Mutations at the interface between a nanobody and a Pseudomonadota cytoplasmic protein

The target is a cytoplasmic protein from Pseudomonadota, and the sequence shown may be one domain of it. The binder is a nanobody, and both chains are numbered sequentially from their first residue.

Target: MNPDILEKLVTMKMPFGKHAGRALADLPGNYLAWFAREGFPKSELGQLLELMHTLDHNGLRGLLAPIQKAHGMTSRLREND

Starting nanobody: QVQLVESGGGLVQAGGSLRLSCAASGSIFNILMMGWYRQAPGKQRELVATIISGGILIYADSVKGRFTISRDNAKNTVYLQMNSLKPEDTAVYYCRHLLYRGGLLYDYWGQGTQVTVSS

Backbone model:
């Protein structure tokens, strides 16, 4: 698993489709559920969409809020900084 | 399967310090977050401090500057250093690990350790 996987949900933008240009963390639950029914792409994007769907389905979108706040600021805390 | 065991709680005077430890054992993989929550009598369980995958540290506003979360990966142990303790910090403190693999979340909680801060 990529150690930055949660941060990438906040920073990576959807590259195509109805919600192109939106951060993956901001994608609607019904859109993520469509991928879950039809299959996630076999790519890093697909892995991130699957994780985002899994967080959303389990009511854990709030886990991303502090990360989103940190990116609204120009810096963030890390355990090794 | 993962088991979490907290230690280091107890009774302390206001202004004092405690160090909590959470030892993890079992089949540990792909950790999304590890951290500390607390629950005071009659209140909802709340986040205290967490280490998010990628090393991002998150603190509740009420503990910023007083509490420090850290980990020792060699020992599979997460720590919470609690300084300048206040009576409001009195609660049962719980360790949590959230693991992820193959579209599934694995949410583990410890049994809790009591922290009591007297005025």
């Amino acid at each position: 698993m990529n150690p930055d996987i949660l941060e990438k949900l906040v920073t990576m933008k959807m590259p195509f489709g109805k919600h192109a240009g939106r951060a993956l963390a901001d994608l609607p639950g019904n859109y993520l559920a469509w991928f879950a029914r039809e299959g996630f792409p076999k790519s890093e994007l697909g892995q991130l969409l699957e994780l985002m769907h899994t967080l959303d389905h389990n009511g854990l979108r709030g886990l991303l809020a502090p990360i989103q706040k940190a990116h609204g600021m120009t810096s963030r805390l890390r355990e090794n900084d | 399967q993962v088991q979490l065991v907290e230690s280091g709680g107890g009774l302390v005077q206001a202004g004092g310090s405690l160090r909590l430890s959470c030892a993890a054992s079992g089949s540990i993989f792909n950790i999304l977050m590890m951290g500390w929550y607390r629950q005071a009598p009659g209140k909802q369980r709340e986040l205290v401090a967490t280490i998010i995958s990628g090393g991002i540290l998150i603190y509740a506003d009420s503990v910023k500057g007083r509490f420090t979360i850290s980990r020792d990966n060699a020992k599979n142990t997460v720590y919470l250093q609690m300084n300048s303790l206040k009576p409001e910090d009195t609660a049962v403190y719980y360790c949590r690990h959230l693991l992820y693999r193959g579209g599934l979340l694995y949410d583990y909680w410890g049994q809790g350790t009591q922290v009591t801060v007297s005025s």

Every structure and every verdict below comes out of computation; none of it has been measured at the bench.

The first variant carries p.Leu57Ile in CDR2 and p.Tyr100Leu in CDR3. Together they are predicted to be severely damaging, and the starting design stays the incumbent. In the incumbent, the Tyr100 side chain hydrogen-bonds to target Glu50 and to the backbone of target Leu51, and it also packs against Leu51 and Thr54. Leu57 pairs backbone to backbone with target Leu77 and lies against Leu77, Arg78 and Glu79. The variant yields no reliable complex. One likely factor is that leucine's side chain cannot form hydrogen bonds, though the pair does not separate the two effects.

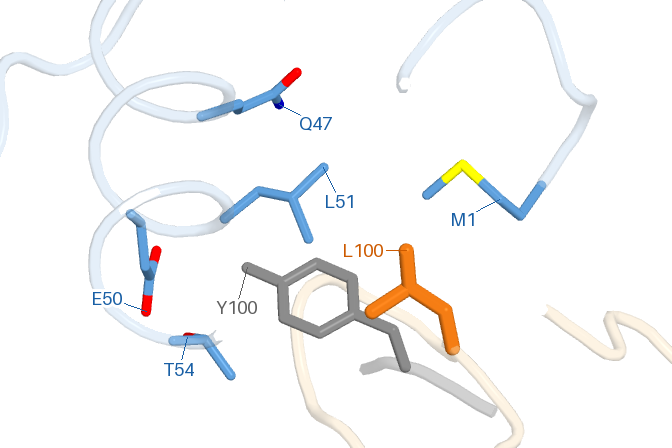
Close-up of p.Tyr100Leu, with the old side chain in gray, the new one in orange and target residues, including Glu50, Leu51 and Thr54, in blue. In every panel, a dashed line is a polar contact in that particular model; some don't hold up in repeat predictions, and the text doesn't count them.

p.Ile31Val in CDR1 is combined with p.Leu105Val in CDR3. This variant underperforms the incumbent in silico, by a plain margin, and is not carried forward. Residue 31 goes from a slight touch on target Met1 to fuller packing there. Leu105 sits against target Thr54, Leu55 and Asn58, whereas Val105 meets Asn58 and Leu60. The modelled pose shifts, and Asn30 and Leu32 lose Met1 while Gly54 loses its backbone hydrogen bond to Arg78. Valine is smaller than leucine, which may leave position 105 less well filled.

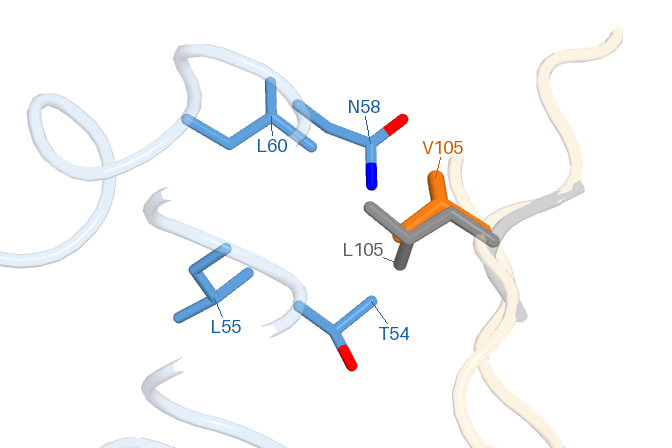
Close-up of p.Leu105Val near target residues Thr54, Leu55, Asn58 and Leu60.

p.Met33Ile in CDR1 comes with p.Leu105Lys in CDR3. The combination is predicted to be severely damaging, so the incumbent is unchanged. Met33 packs on target Leu63; Ile33 meets Leu6 instead. Lys105 forms salt bridges with target Asp4 and Glu7, but in a different pose, away from the Thr54, Leu55 and Asn58 surface that Leu105 covers. A positive charge probably suits that original surface poorly, and new salt bridges do not guarantee a better predicted interface.

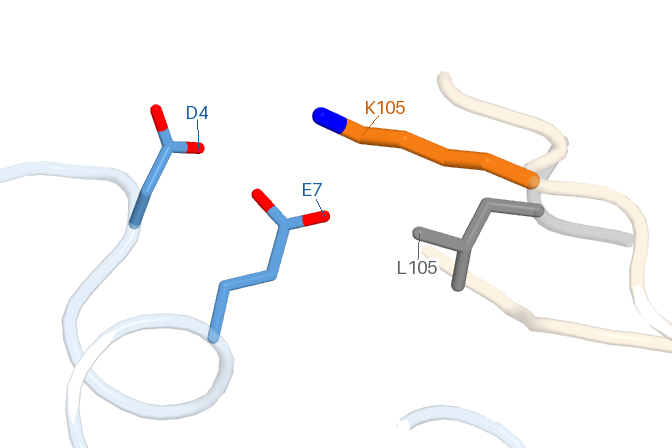
Close-up of p.Leu105Lys with target residues Asp4 and Glu7, the old binder laid onto the new pose.

The next variant has p.Leu57Pro in CDR2 and p.Tyr100Val in CDR3. It falls far short of the incumbent in silico and is set aside. At stake are Leu57's backbone pairing with target Leu77 and Tyr100's hydrogen bonds to Glu50 and the Leu51 backbone. The model settles on no dependable arrangement for either replacement. Valine, like leucine, offers no side-chain hydrogen bond, which may contribute; the proline could matter as well.

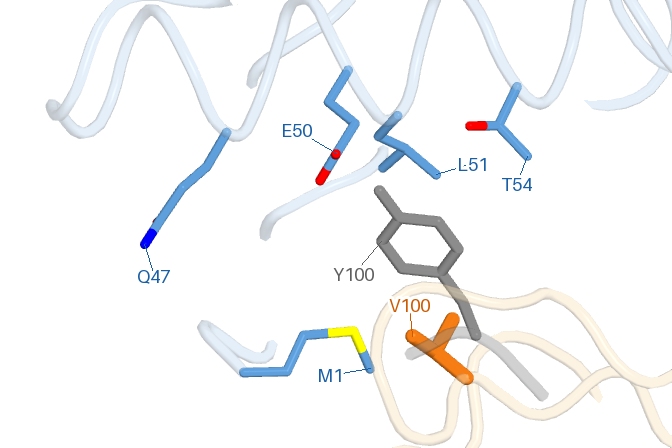
Close-up of p.Tyr100Val near target residues Glu50, Leu51 and Thr54, the variant laid onto the earlier design's pose.

Here p.Asn30Lys in CDR1 joins p.Leu105Tyr in CDR3. The prediction is strongly damaging, and the incumbent stands. Asn30 packs against target Met1, while Leu105 covers Thr54, Leu55 and Asn58. With both replaced, the complex is no longer modelled with confidence. Tyrosine is bulkier and more polar than leucine, so it may not fit where Leu105 sits, but Lys30 could equally be responsible.

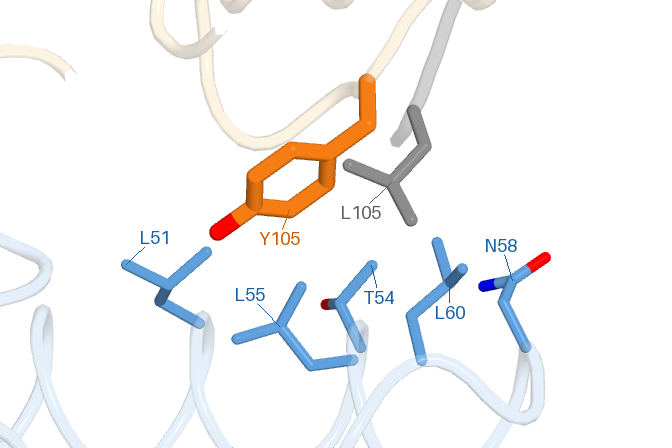
Close-up of p.Leu105Tyr near target residues Thr54, Leu55, Asn58 and Leu60, the variant laid onto the earlier design's pose.

p.Asn30Ser and p.Leu32Val both fall in CDR1. As a pair they are predicted to be severely damaging, and the incumbent is kept. Asn30 rests on target Met1, and Leu32 rests on Met1 and Leu6. No trustworthy pose emerges for the variant, so its new contacts cannot be read. Both replacements are smaller than the originals, which may weaken the cover over Met1.

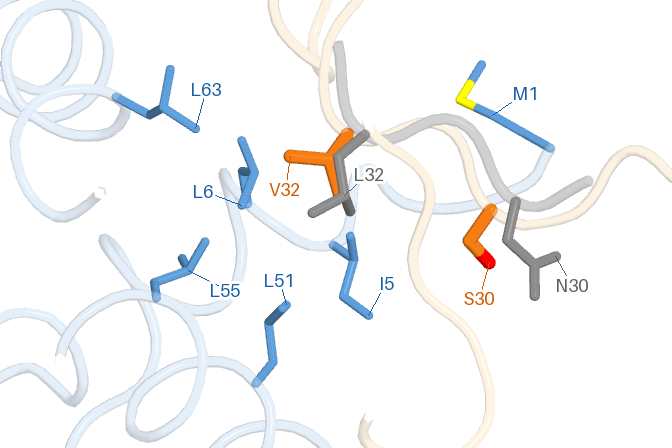
Close-up of p.Leu32Val and p.Asn30Ser near target residues Met1, Leu6 and Leu63.

In this variant p.Leu32Val in CDR1 accompanies p.Gly103Lys in CDR3. It underperforms the incumbent by a wide margin in silico and is dropped. Val32 keeps its packing on target Leu6 but loses Met1. Lys103 gains a salt bridge with target Glu50, yet the Gly103 backbone hydrogen bond to Thr54 disappears, as do Tyr100's hydrogen bond to Glu50 and Asn30's contact with Met1. Opposite charges explain the new salt bridge, but it apparently does not repay what is lost.

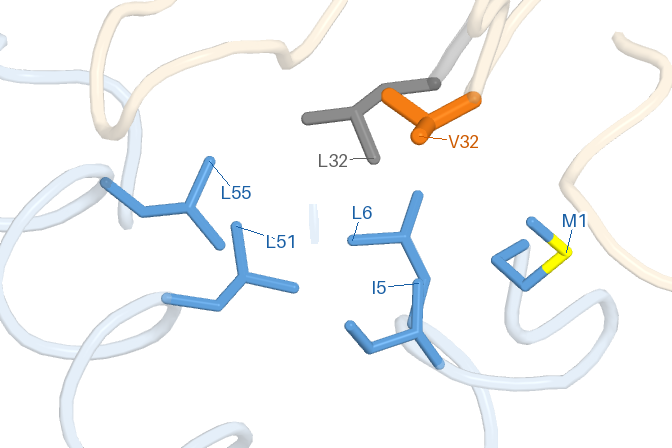
Close-up of p.Leu32Val near target residues Met1, Leu6 and Leu51.

p.Ile56Phe and p.Ile58Met are both in CDR2. The pair is predicted to be advantageous, clearly outperforming the incumbent, and this variant becomes the new incumbent. Ile56 meets only target Glu7; Phe56 reaches Glu7, Pro66, Ile67, Ala70 and Arg78. Met58 stays on Pro66, as Ile58 did. There are costs: Leu32 loses Met1, and Leu57 loses its backbone pairing with Leu77 and its packing on Arg78. The larger aromatic ring plausibly accounts for the broader contact at 56, but the mutations are not tested apart.

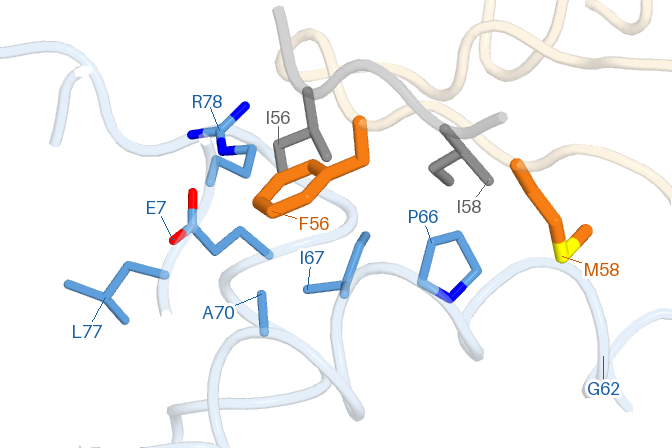
Close-up of p.Ile56Phe and p.Ile58Met near target residues Glu7, Pro66, Ile67 and Ala70.

p.Met33Trp in CDR1 is made together with p.Tyr100Arg in CDR3. The variant is predicted to be severely damaging, and the incumbent remains. Met33 packs on target Leu63. Tyr100 still hydrogen-bonds to the Leu51 backbone and packs on Leu51 and Thr54, though its bond to Glu50 is absent from this incumbent. The variant has no well-defined complex. Arginine replaces an aromatic ring with a flexible, charged chain, a plausible mismatch for Leu51, while the bulk of Trp33 is a second suspect.

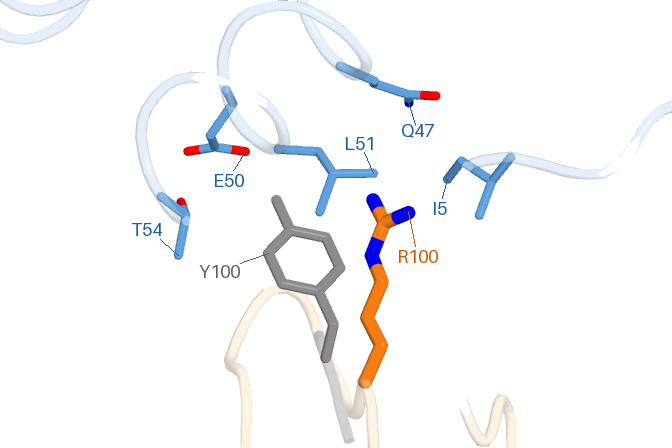
Close-up of p.Tyr100Arg near target residues Glu50, Leu51 and Thr54, the variant laid onto the earlier design's pose.

p.Gly102Glu and p.Leu105Arg both alter CDR3. Their combined effect is predicted to be strongly damaging, and the incumbent carries on. Gly102 makes only a glancing contact with target Glu50, and Leu105 now packs on Thr54 and Asn58. The modelling gives no firm position for either new side chain. Glu102 would bring a negative charge near the negative Glu50, so repulsion is one possible cause; Arg105 may be another.

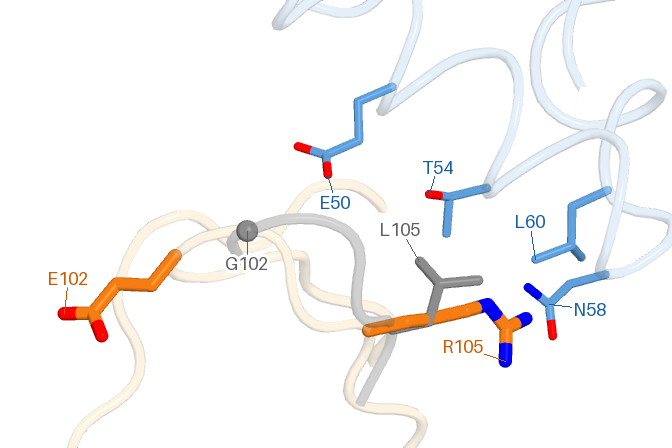
Close-up of p.Leu105Arg and p.Gly102Glu near target residues Glu50, Thr54 and Asn58, the variant laid onto the earlier design's pose.

This variant pairs p.Asn30Asp in CDR1 with p.Ile52Leu in CDR2. It outperforms the incumbent in silico, by a plain margin, and takes its place. Asn30 has no steady target contact in the outgoing design; the Asp30 side chain hydrogen-bonds to the backbone of target Met1 and packs on that residue. Ile52 touches Ile67, while Leu52 spans Leu6, Leu63, Pro66 and Ile67. Leu32 regains Met1, though Ser53 loses Leu6 and Phe56 loses Pro66. Leucine matches these mostly hydrophobic neighbors, but the gain cannot be divided between the mutations.

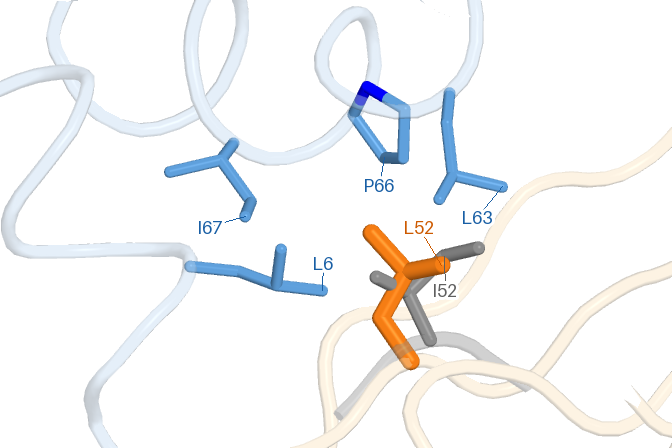
Close-up of p.Ile52Leu near target residues Leu6, Leu63, Pro66 and Ile67.

p.Tyr100Leu and p.Leu105Phe are combined in CDR3. The prediction is severe damage, and the incumbent holds. Tyr100 contributes its hydrogen bond to the Leu51 backbone and packing on Leu51 and Thr54; Leu105 packs on Thr54 and Asn58. The variant's binding mode is left unresolved. Loss of tyrosine's hydrogen-bonding group is again a reasonable inference, while the part played by Phe105 stays unknown.

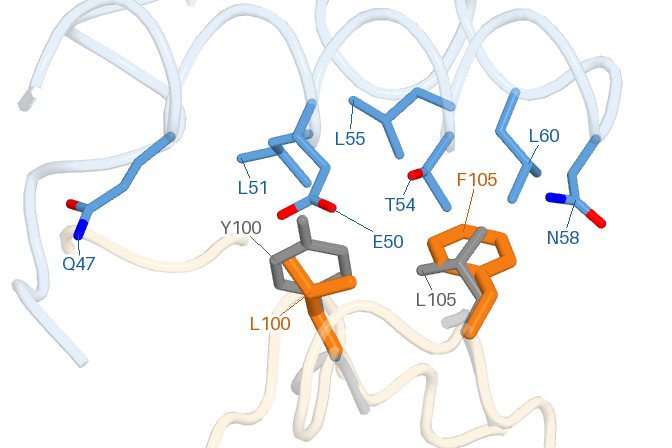
Close-up of p.Leu105Phe and p.Tyr100Leu near target residues Leu51, Thr54 and Asn58, the variant laid onto the earlier design's pose.

p.Ser53Gly in CDR2 is paired with p.Leu105Asp in CDR3. Far weaker than the incumbent in silico, this variant is not adopted. The Ser53 side chain hydrogen-bonds to the backbone of target Pro3, and Leu105 packs on Thr54 and Asn58. Neither interaction can be traced in the variant, whose pose is uncertain. Aspartate's charge is a likely poor substitute for leucine's hydrophobic packing, although glycine also removes the serine side chain.

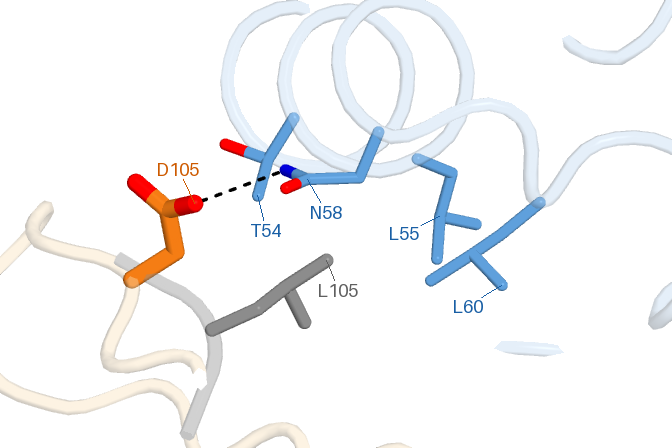
Close-up of p.Leu105Asp near target residues Thr54, Leu55, Asn58 and Leu60.

p.Leu32Trp in CDR1 is introduced with p.Tyr100Met in CDR3. The pair is predicted to be severely damaging, and the incumbent does not change. Leu32 lies on target Met1 and Leu6, and Tyr100 hydrogen-bonds to the Leu51 backbone beside Thr54. The variant's complex cannot be placed reliably. Tryptophan is much larger than leucine and may not fit, but methionine also gives up tyrosine's hydroxyl group.

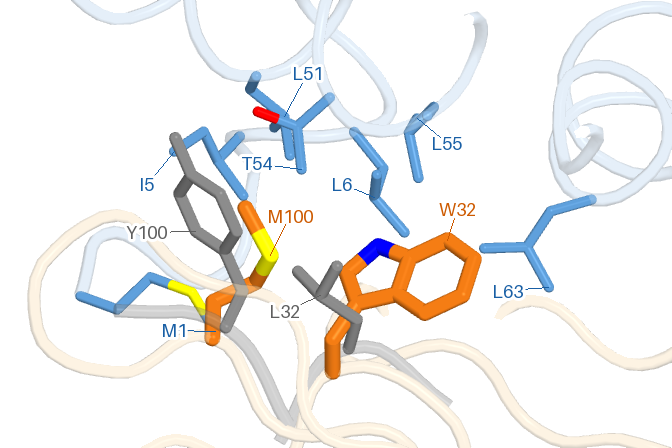
Close-up of p.Leu32Trp and p.Tyr100Met near target residues Met1, Leu6, Leu51 and Thr54, the variant laid onto the earlier design's pose.

p.Ser53Ile and p.Leu57Ile both change CDR2. They are predicted to be advantageous together, by a plain margin, and the variant becomes the incumbent. Ser53's hydrogen bond to the Pro3 backbone is exchanged for packing of Ile53 on target Met1, Pro3 and Leu6. Residue 57 makes only marginal contact with Pro66 before and after, and Phe56 recovers Pro66. Hydrophobic packing at 53 is the more visible change, but no variant isolates it. p.Leu57Ile is at least tolerated in this setting.

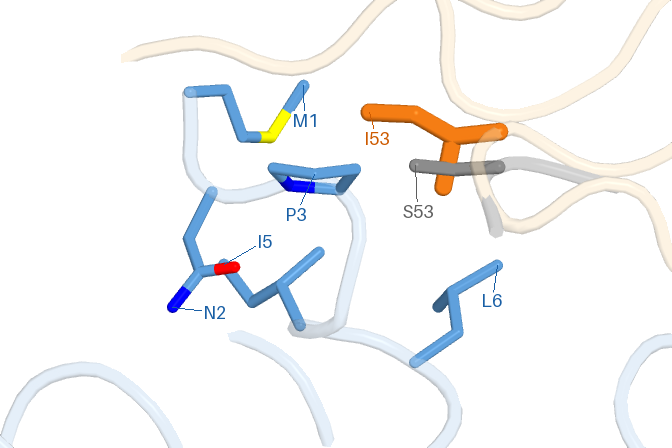
Close-up of p.Ser53Ile near target residues Met1, Pro3 and Leu6.

p.Leu32Asn in CDR1 occurs with p.Leu98Pro in CDR3. This variant is predicted to be severely damaging, so the incumbent is retained. Leu32 packs on target Met1 and Leu6, and Leu98 packs on Leu60. Neither contact survives in a pose that can be trusted. Asparagine is polar and probably serves these hydrophobic neighbors poorly; the proline's share is unresolved.

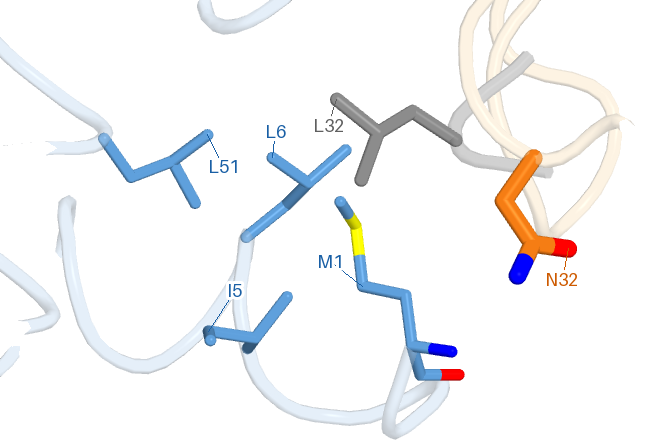
Close-up of p.Leu32Asn near target residues Met1, Leu6 and Leu51.

The overall best is therefore the variant that brought in p.Ser53Ile and p.Leu57Ile, on top of p.Asn30Asp, p.Ile52Leu, p.Ile56Phe and p.Ile58Met. It is predicted to be far better than the starting design, with a confidently modelled interface.

Best design: QVQLVESGGGLVQAGGSLRLSCAASGSIFDILMMGWYRQAPGKQRELVATILIGGFIMYADSVKGRFTISRDNAKNTVYLQMNSLKPEDTAVYYCRHLLYRGGLLYDYWGQGTQVTVSS

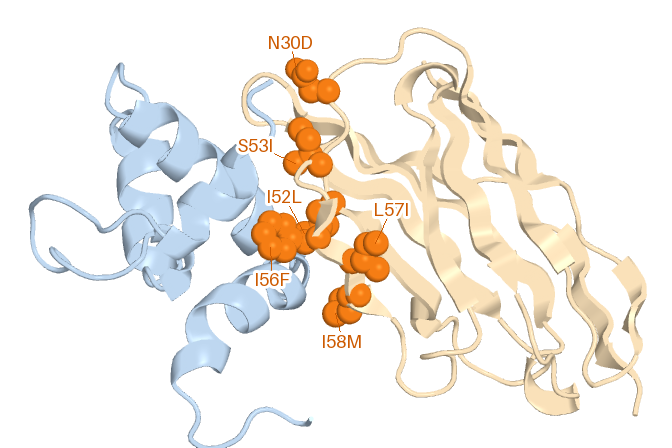
The whole final complex, with the target in pale blue, the binder in pale orange and the side chains that differ from the start as orange spheres.

What the predictions favor is a largely hydrophobic CDR2 surface, flanked by a few specific polar contacts. Leu52, Ile53, Phe56 and Met58 together cover target residues around Met1, Pro3, Leu6, Leu63, Pro66, Ile67 and Ala70. Each arrived in an advantageous pair, so their individual worth is unproven. Asp30 adds a side-chain hydrogen bond to the Met1 backbone, while lysine and serine at position 30 appear only in damaging pairs.

In CDR3, Tyr100 looks like the residue to keep: leucine, valine, arginine and methionine all occur in severely damaging variants. The site seems to want an aromatic side chain that can also hydrogen-bond to the Leu51 backbone. Leucine is likewise favored at 105, against Thr54, Leu55 and Asn58; valine, lysine, tyrosine, arginine, phenylalanine and aspartate all come with worse predictions. At 32, medium-sized, hydrophobic leucine is favored over valine, tryptophan and asparagine. These patterns are consistent, but every variant carries a second mutation, so they remain strong hints rather than isolated effects.

With the same caution, keep Met33 on Leu63, Leu98 on Leu60, and Gly103, whose backbone hydrogen-bonds to Thr54. Avoid trading established packing for a new salt bridge, and avoid adding negative charge near Glu50. One blemish remains in the best design: framework Lys64 lies close to target Lys69, a like-charge pairing that no variant here addresses.